# Designing a nanobody against a ribonuclease P protein

The target was the protein component of ribonuclease P from a Chitinophagales bacterium, possibly just one domain of it: MLKTNNQMEASDLHRSTFSKAERLSSKKIIASLFEAGQSFLIAPLRVIHQRTVSNSTCPVQVAITVSKKKFPKAVDRNRIKRLIREAYRINKHELYKHLTGNNISIAVIIIYTSHSITTFNAMENKIKLVLMRLMQEYDVVA

The starting binder was a nanobody (VHH): EVQLVESGGGLVQAGGSLRLSCVASGITVRTAMIAWYRQPPGNERDWVATITRRWTDYADSVKGRFTVSRDNAKNTLYLQMNSLEPEDTATYYCWDVNRHIWGQGTLVTVSS

Folding the sequences together gives this model.
Amino acid sequence: MLKTNNQMEASDLHRSTFSKAERLSSKKIIASLFEAGQSFLIAPLRVIHQRTVSNSTCPVQVAITVSKKKFPKAVDRNRIKRLIREAYRINKHELYKHLTGNNISIAVIIIYTSHSITTFNAMENKIKLVLMRLMQEYDVVA
Amino acid sequence: EVQLVESGGGLVQAGGSLRLSCVASGITVRTAMIAWYRQPPGNERDWVATITRRWTDYADSVKGRFTVSRDNAKNTLYLQMNSLEPEDTATYYCWDVNRHIWGQGTLVTVSS
Repeated sequence: MLKTNNQMEASDLHRSTFSKAERLSSKKIIASLFEAGQSFLIAPLRVIHQRTVSNSTCPVQVAITVSKKKFPKAVDRNRIKRLIREAYRINKHELYKHLTGNNISIAVIIIYTSHSITTFNAMENKIKLVLMRLMQEYDVVA
Repeated sequence: EVQLVESGGGLVQAGGSLRLSCVASGITVRTAMIAWYRQPPGNERDWVATITRRWTDYADSVKGRFTVSRDNAKNTLYLQMNSLEPEDTATYYCWDVNRHIWGQGTLVTVSS
């Protein structure tokens, strides 16, 4: 696996991305999450998570879901997903540092549970709480 | 029953300091995830800071001026506010993030 060769020029100011390696797409892992994963609610977000075995350079694989029942229009669902991805993308680094430092990999599903669409600022604040809660859930200090 | 009670608000001159308290009952602050929010007059509640067992985070507008801490023996959280500005005028609330329980709030007025 190739590490980036763009040394200090590649300070990751432009690396607030949501790459394919970060996307949870495995049907088996998703099914396992719904069957045996741990769950918490920080409204409007419900989070299901589980430790995984991963050889990926990324310590987290994330799926985002928005109910077709609550949001029948795809444009609304895609707007909500984009808000969550953007908030996640710019705030994920402390979680990744924590998990990598402890040699932990996790899979996460983020479920939007509100009937209304929120602002980016409100979403970002809730995503920051979710990320901090995940660090607490996978804290190796007893 | 879980309860959070804020205190320590008051009138203070710009540049001054205040320490707010959030006394908890029915939960243990050592492991709780508690956030401080503030509501400026006529505005919505804005996030200020969060404290968990091992981590803290602050809104950009208060970084370097505000510090959260806790006293586990008194089951109390503190918000130390230094270098206060008139824009910090608000009712300050503590909030149990996971249980969705708010305190009643304490008013801080910063005069210019």

Residues are numbered sequentially along each chain, without an antibody numbering scheme. All structures and binding outcomes described here were computed rather than measured.

## The site

The site lay mainly along a target helix bearing N125, K128, L129, M132, R133, M135 and Q136, continuing into a loop from D139 to A142. The target's H98 and L41 were nearby.

In the starting model, the binder's M33 (CDR1), W47 (framework), and T50, T52 and W55 (CDR2) rested against this helix. Also in CDR2, R53 and R54 formed salt bridges with the target's D139, and D57 formed one with its K128. In CDR3, N98 hydrogen-bonded to the target's R133.

## Round 1: N98→R and H100→S

Together, the CDR3 mutations N98→R and H100→S were predicted to diminish binding sharply. The binder's N98 had lain against the target's R133, while H100 grazed L41, I42 and A43. The mutant could not be placed reliably on the target. Repulsion between the new arginine and R133 was a plausible cause, but this round could not separate the mutations. The starting design was kept.

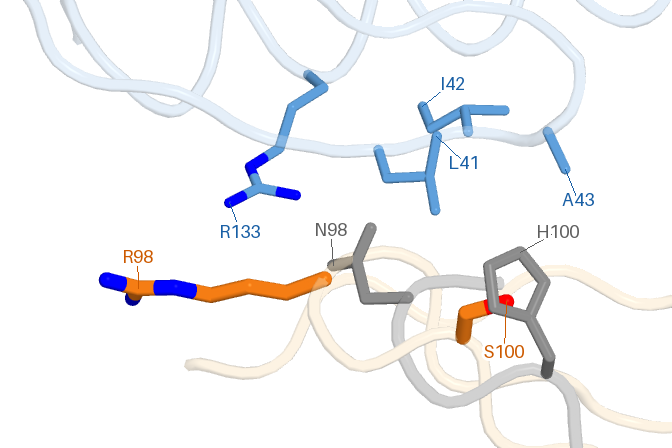
N98→R and H100→S near the target's L41, I42, A43 and R133, with old side chains gray, new ones orange and target residues blue. Only one of the repeated predictions is pictured each time, with dashes for its possible hydrogen bonds; some don't hold up in repeat predictions, and the text doesn't count them.

## Round 2: D57→G

With D57→G in CDR2, the design ranked higher and became the best design so far. The aspartate's salt bridge to the target's K128 disappeared, and glycine only brushed M132. However, the binder's Y58 gained a backbone hydrogen bond to K128, and its W47 reached L129.

Removing the side chain may have let this region settle more comfortably against the helix. That apparently outweighed several costs: the binder's D60 came close to the target's similarly charged E124, R53 lost its hydrogen bond to the V141 backbone, and V97 left I42.

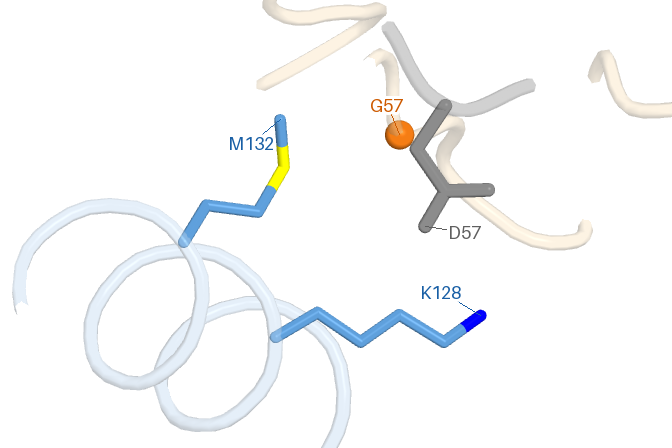
D57→G beside the target's K128 and M132.

## Round 3: N98→F

The CDR3 mutation N98→F was predicted to boost binding and was carried forward with G57. Phenylalanine gave up the hydrogen bond to the target's R133 but lay across R133, Q136 and E137. The target's Q136 also gained contact with the binder's M33 and a hydrogen bond with the R53 backbone. Long polar side chains have nonpolar stems, which probably offered the flat ring a good surface.

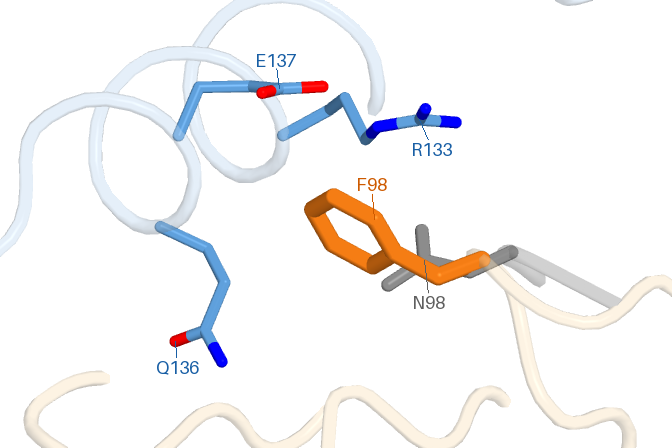
N98→F with the target's R133, Q136 and E137.

## Round 4: M33→L and F98→R

The calculation strongly disfavored M33→L in CDR1 combined with F98→R in CDR3, and neither was kept. Methionine had rested on the target's M132, R133 and Q136, and phenylalanine on R133, Q136 and E137. No dependable binding mode emerged for the mutant. Arginine again brought positive charge toward R133, and branched leucine might have fitted poorly, but their effects were entangled.

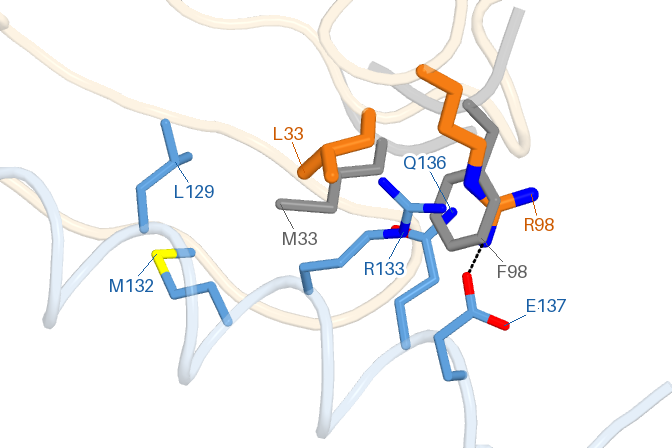
M33→L and F98→R near the target's L129, M132, R133, Q136 and E137.

## Round 5: R54→Y

A design carrying R54→Y in CDR2 was predicted to bind far more weakly and was dropped. Tyrosine still touched the target's D139, but lost arginine's salt bridge to it and a hydrogen bond to the V140 backbone. The binder's R53 traded its backbone bond with Q136 for hydrogen bonds to the backbones of the target's V141 and A142. These gains evidently did not compensate, suggesting that positive charge beside D139 mattered.

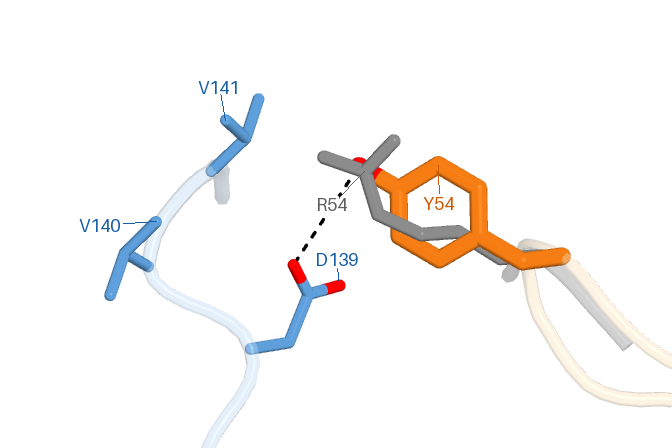
R54→Y beside the target's D139, V140 and V141.

## Round 6: F98→R

On its own, F98→R ranked far lower than the best design so far. The ring's contacts with the target's R133, Q136 and E137 gave way to an uncertain model of the complex. This mutation was therefore enough to reproduce the result of round 4, leaving the effect of M33→L unknown. Any attraction to the target's E137 seemed insufficient to offset losing the ring and placing a positive charge near R133.

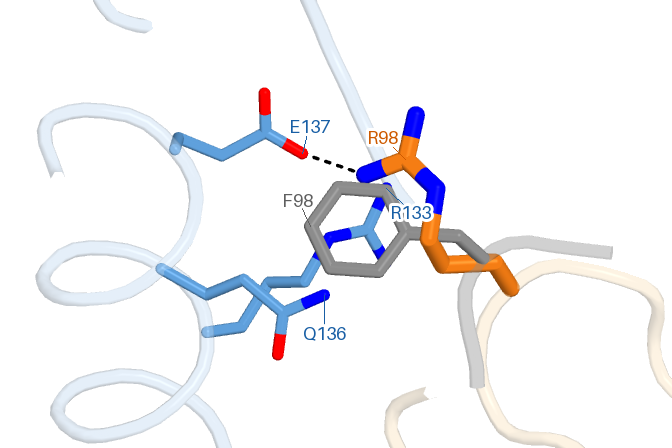
F98→R near the target's R133, Q136 and E137.

## Round 7: Y58→F

Y58→F in CDR2 left predicted binding essentially unchanged, so tyrosine stayed. Both residues hydrogen-bonded to the target's K128 through their backbone, an interaction that needed no side-chain hydroxyl. Elsewhere, the binder's R53 gained contact with V141, while its K63 approached the target's likewise positive K128.

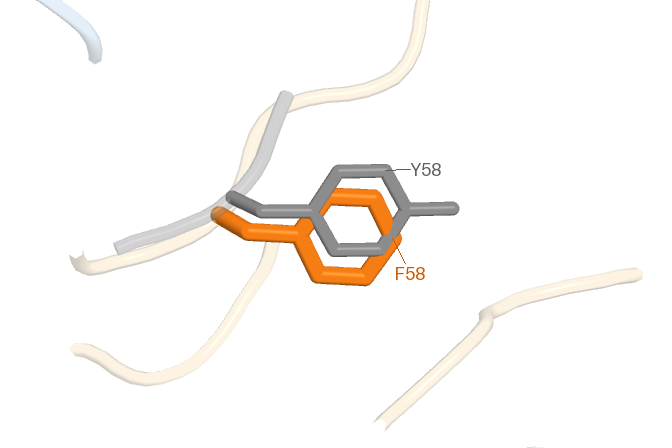
Y58→F, with no target residue close enough to be drawn.

## Round 8: T52→M

The CDR2 mutation T52→M was heavily disfavored by the calculation and was discarded. Threonine had only skimmed the target's M132 and Q136, whereas methionine pressed against both and R133. The binder's M33 shifted from Q136 to L129 and V97 regained I42, but R53 lost its backbone bond to Q136 and R54 no longer lay against D139. The longer side chain probably made its contacts by displacing its neighbors.

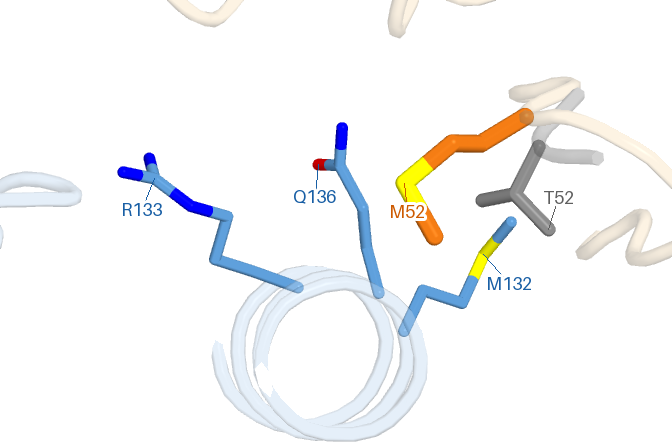
T52→M with the target's M132, R133 and Q136.

## Round 9: T52→R

Predicted binding fell steeply with T52→R, and threonine was retained. In place of its light contact with the target's M132 and Q136, there was no trustworthy arrangement to inspect. Taken with the methionine result, this suggested limited room for a long side chain, perhaps compounded by charge near the target's R133.

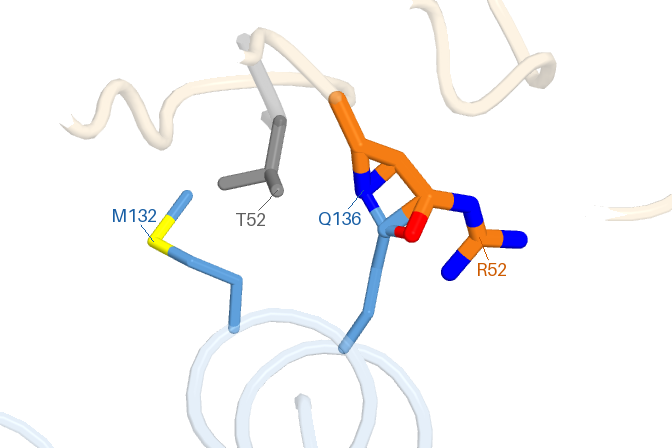
T52→R near the target's M132 and Q136.

## Round 10: F98→L

With F98→L, the binder was predicted to bind more weakly, so phenylalanine remained. Leucine kept contact with the target's R133 but did not reach Q136 or E137. Hydrophobicity alone seemed insufficient here, and the breadth of the ring was the likely advantage.

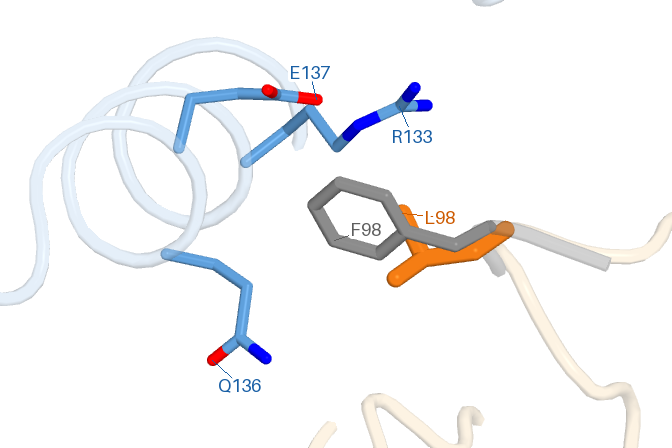
F98→L with the target's R133, Q136 and E137.

## Round 11: T52→N and W55→Y

The CDR2 pair T52→N and W55→Y was favored by the calculation, and both joined the best design so far. Where threonine had made glancing contact, asparagine sat against the target's M132 and Q136 and hydrogen-bonded to the M132 backbone. Tyrosine kept tryptophan's contacts with the target's H98 and M135, lost the one with D139, and added a hydrogen bond to H98.

Each mutation thus supplied a well-placed polar group with little or no added bulk. Neither was tested alone, so the gain could be credited only to the pair.

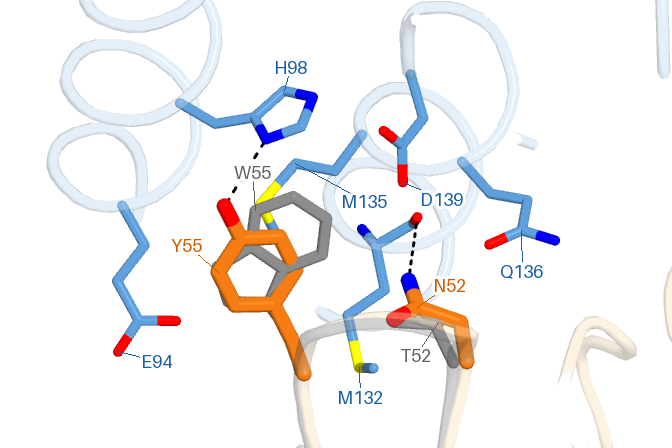
T52→N and W55→Y among the target's E94, H98, M132, M135, Q136 and D139.

## Round 12: A59→E

A59→E in CDR2 ranked about level with the best design so far and was not adopted. Alanine had grazed the target's N125, and glutamate grazed both N125 and K128. No salt bridge formed, so bringing opposite charges near each other apparently offered little at this spot.

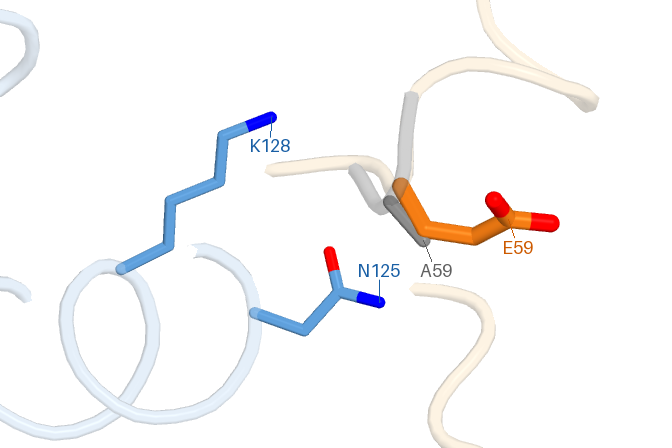
A59→E near the target's N125 and K128.

## Round 13: T28→S and A59→E

Combining T28→S in CDR1 with A59→E made no appreciable difference to predicted binding, and neither was carried forward. Neither threonine nor serine at binder position 28 touched the target consistently. Glutamate again only brushed the target's N125 and K128, consistent with both positions being peripheral.

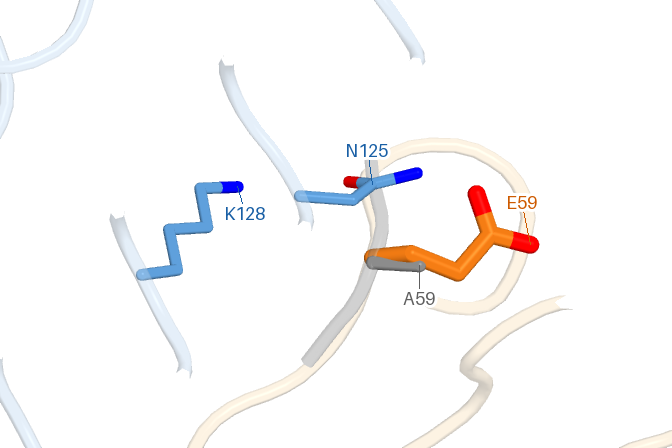
A59→E with the target's N125 and K128.

## Round 14: M33→Q

M33→Q in CDR1 was predicted to diminish binding greatly and was rejected. Methionine had nestled against the target's M132 and R133, but the glutamine variant had no reliable bound structure. Because these side chains are similar in length, polarity was the likelier problem: burying an amide is costly unless it finds hydrogen-bond partners.

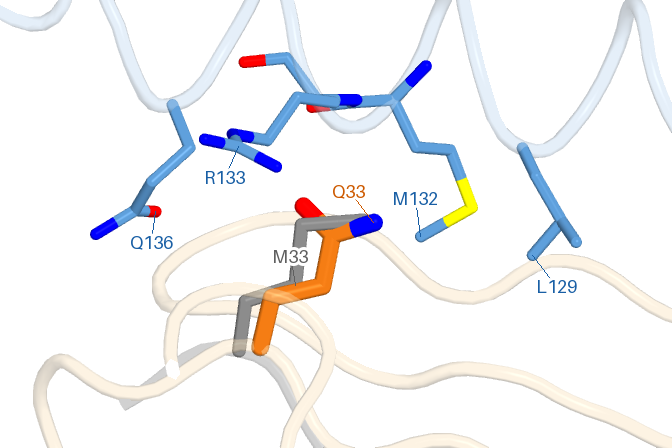
M33→Q near the target's L129, M132, R133 and Q136.

## Round 15: T50→V and H100→Q

The calculation was indifferent to T50→V in CDR2 paired with H100→Q in CDR3, so the design stayed as it was. Valine, shaped much like threonine, kept the contacts with the target's L129 and M132, suggesting that the hydroxyl was dispensable. Glutamine, like histidine, only skimmed the target's L41. The binder's Y55 gained contact with M132 without evident benefit.

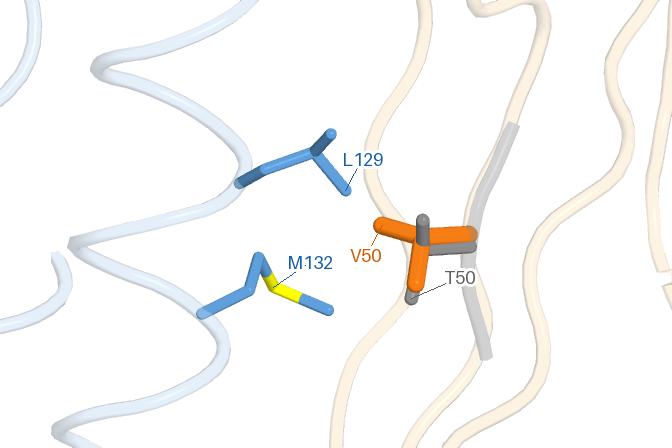
T50→V beside the target's L129 and M132.

## Round 16: F98→N

Returning to the original CDR3 residue with F98→N ranked far lower, and phenylalanine was kept. Asparagine restored the hydrogen bond to the target's R133 but lost contact with Q136 and E137, while the binder's M33 picked up L129. As in round 3, broad coverage appeared more valuable here than the hydrogen bond.

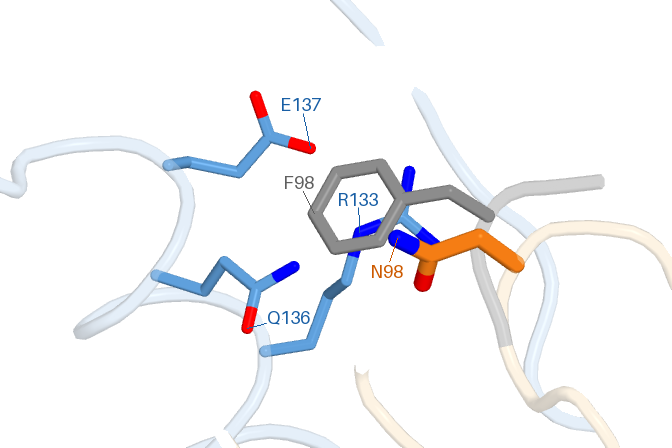
F98→N with the target's R133, Q136 and E137.

## The final design

The best design overall came from round 11 and carried T52→N, W55→Y, D57→G and N98→F. It was predicted to bind far more tightly than the starting nanobody, with a confidently modelled interface.

Its sequence was: EVQLVESGGGLVQAGGSLRLSCVASGITVRTAMIAWYRQPPGNERDWVATINRRYTGYADSVKGRFTVSRDNAKNTLYLQMNSLEPEDTATYYCWDVFRHIWGQGTLVTVSS

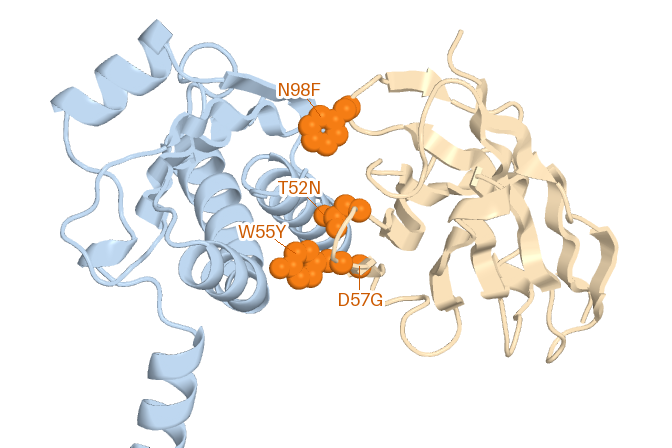
The whole final complex, with the target pale blue, the binder pale orange and the side chains that differ from the start as orange spheres.

## What this target wants from a binder

The predictions favored covering the target helix around L129, M132 and R133 with largely nonpolar surfaces, supplied by the binder's M33, W47 and a small branched residue at position 50. At binder position 98, they favored an aromatic ring spanning the target's R133, Q136 and E137.

Around this core, the preferred polar groups had specific partners. The binder's R54 paired with the target's D139, while N52 and Y55, favored together, hydrogen-bonded to the target's M132 backbone and H98, respectively. Glycine was preferred to aspartate at binder position 57, where the change accompanied a backbone bond from Y58 to the target's K128. The substitutions tried at binder positions 28, 58 and 59 mattered little.

The calculations argued against arginine, asparagine or leucine in place of F98, long side chains at position 52, a polar amide at 33, and giving up the positive charge at 54. Added contacts were not favored when they came at the expense of these central interactions.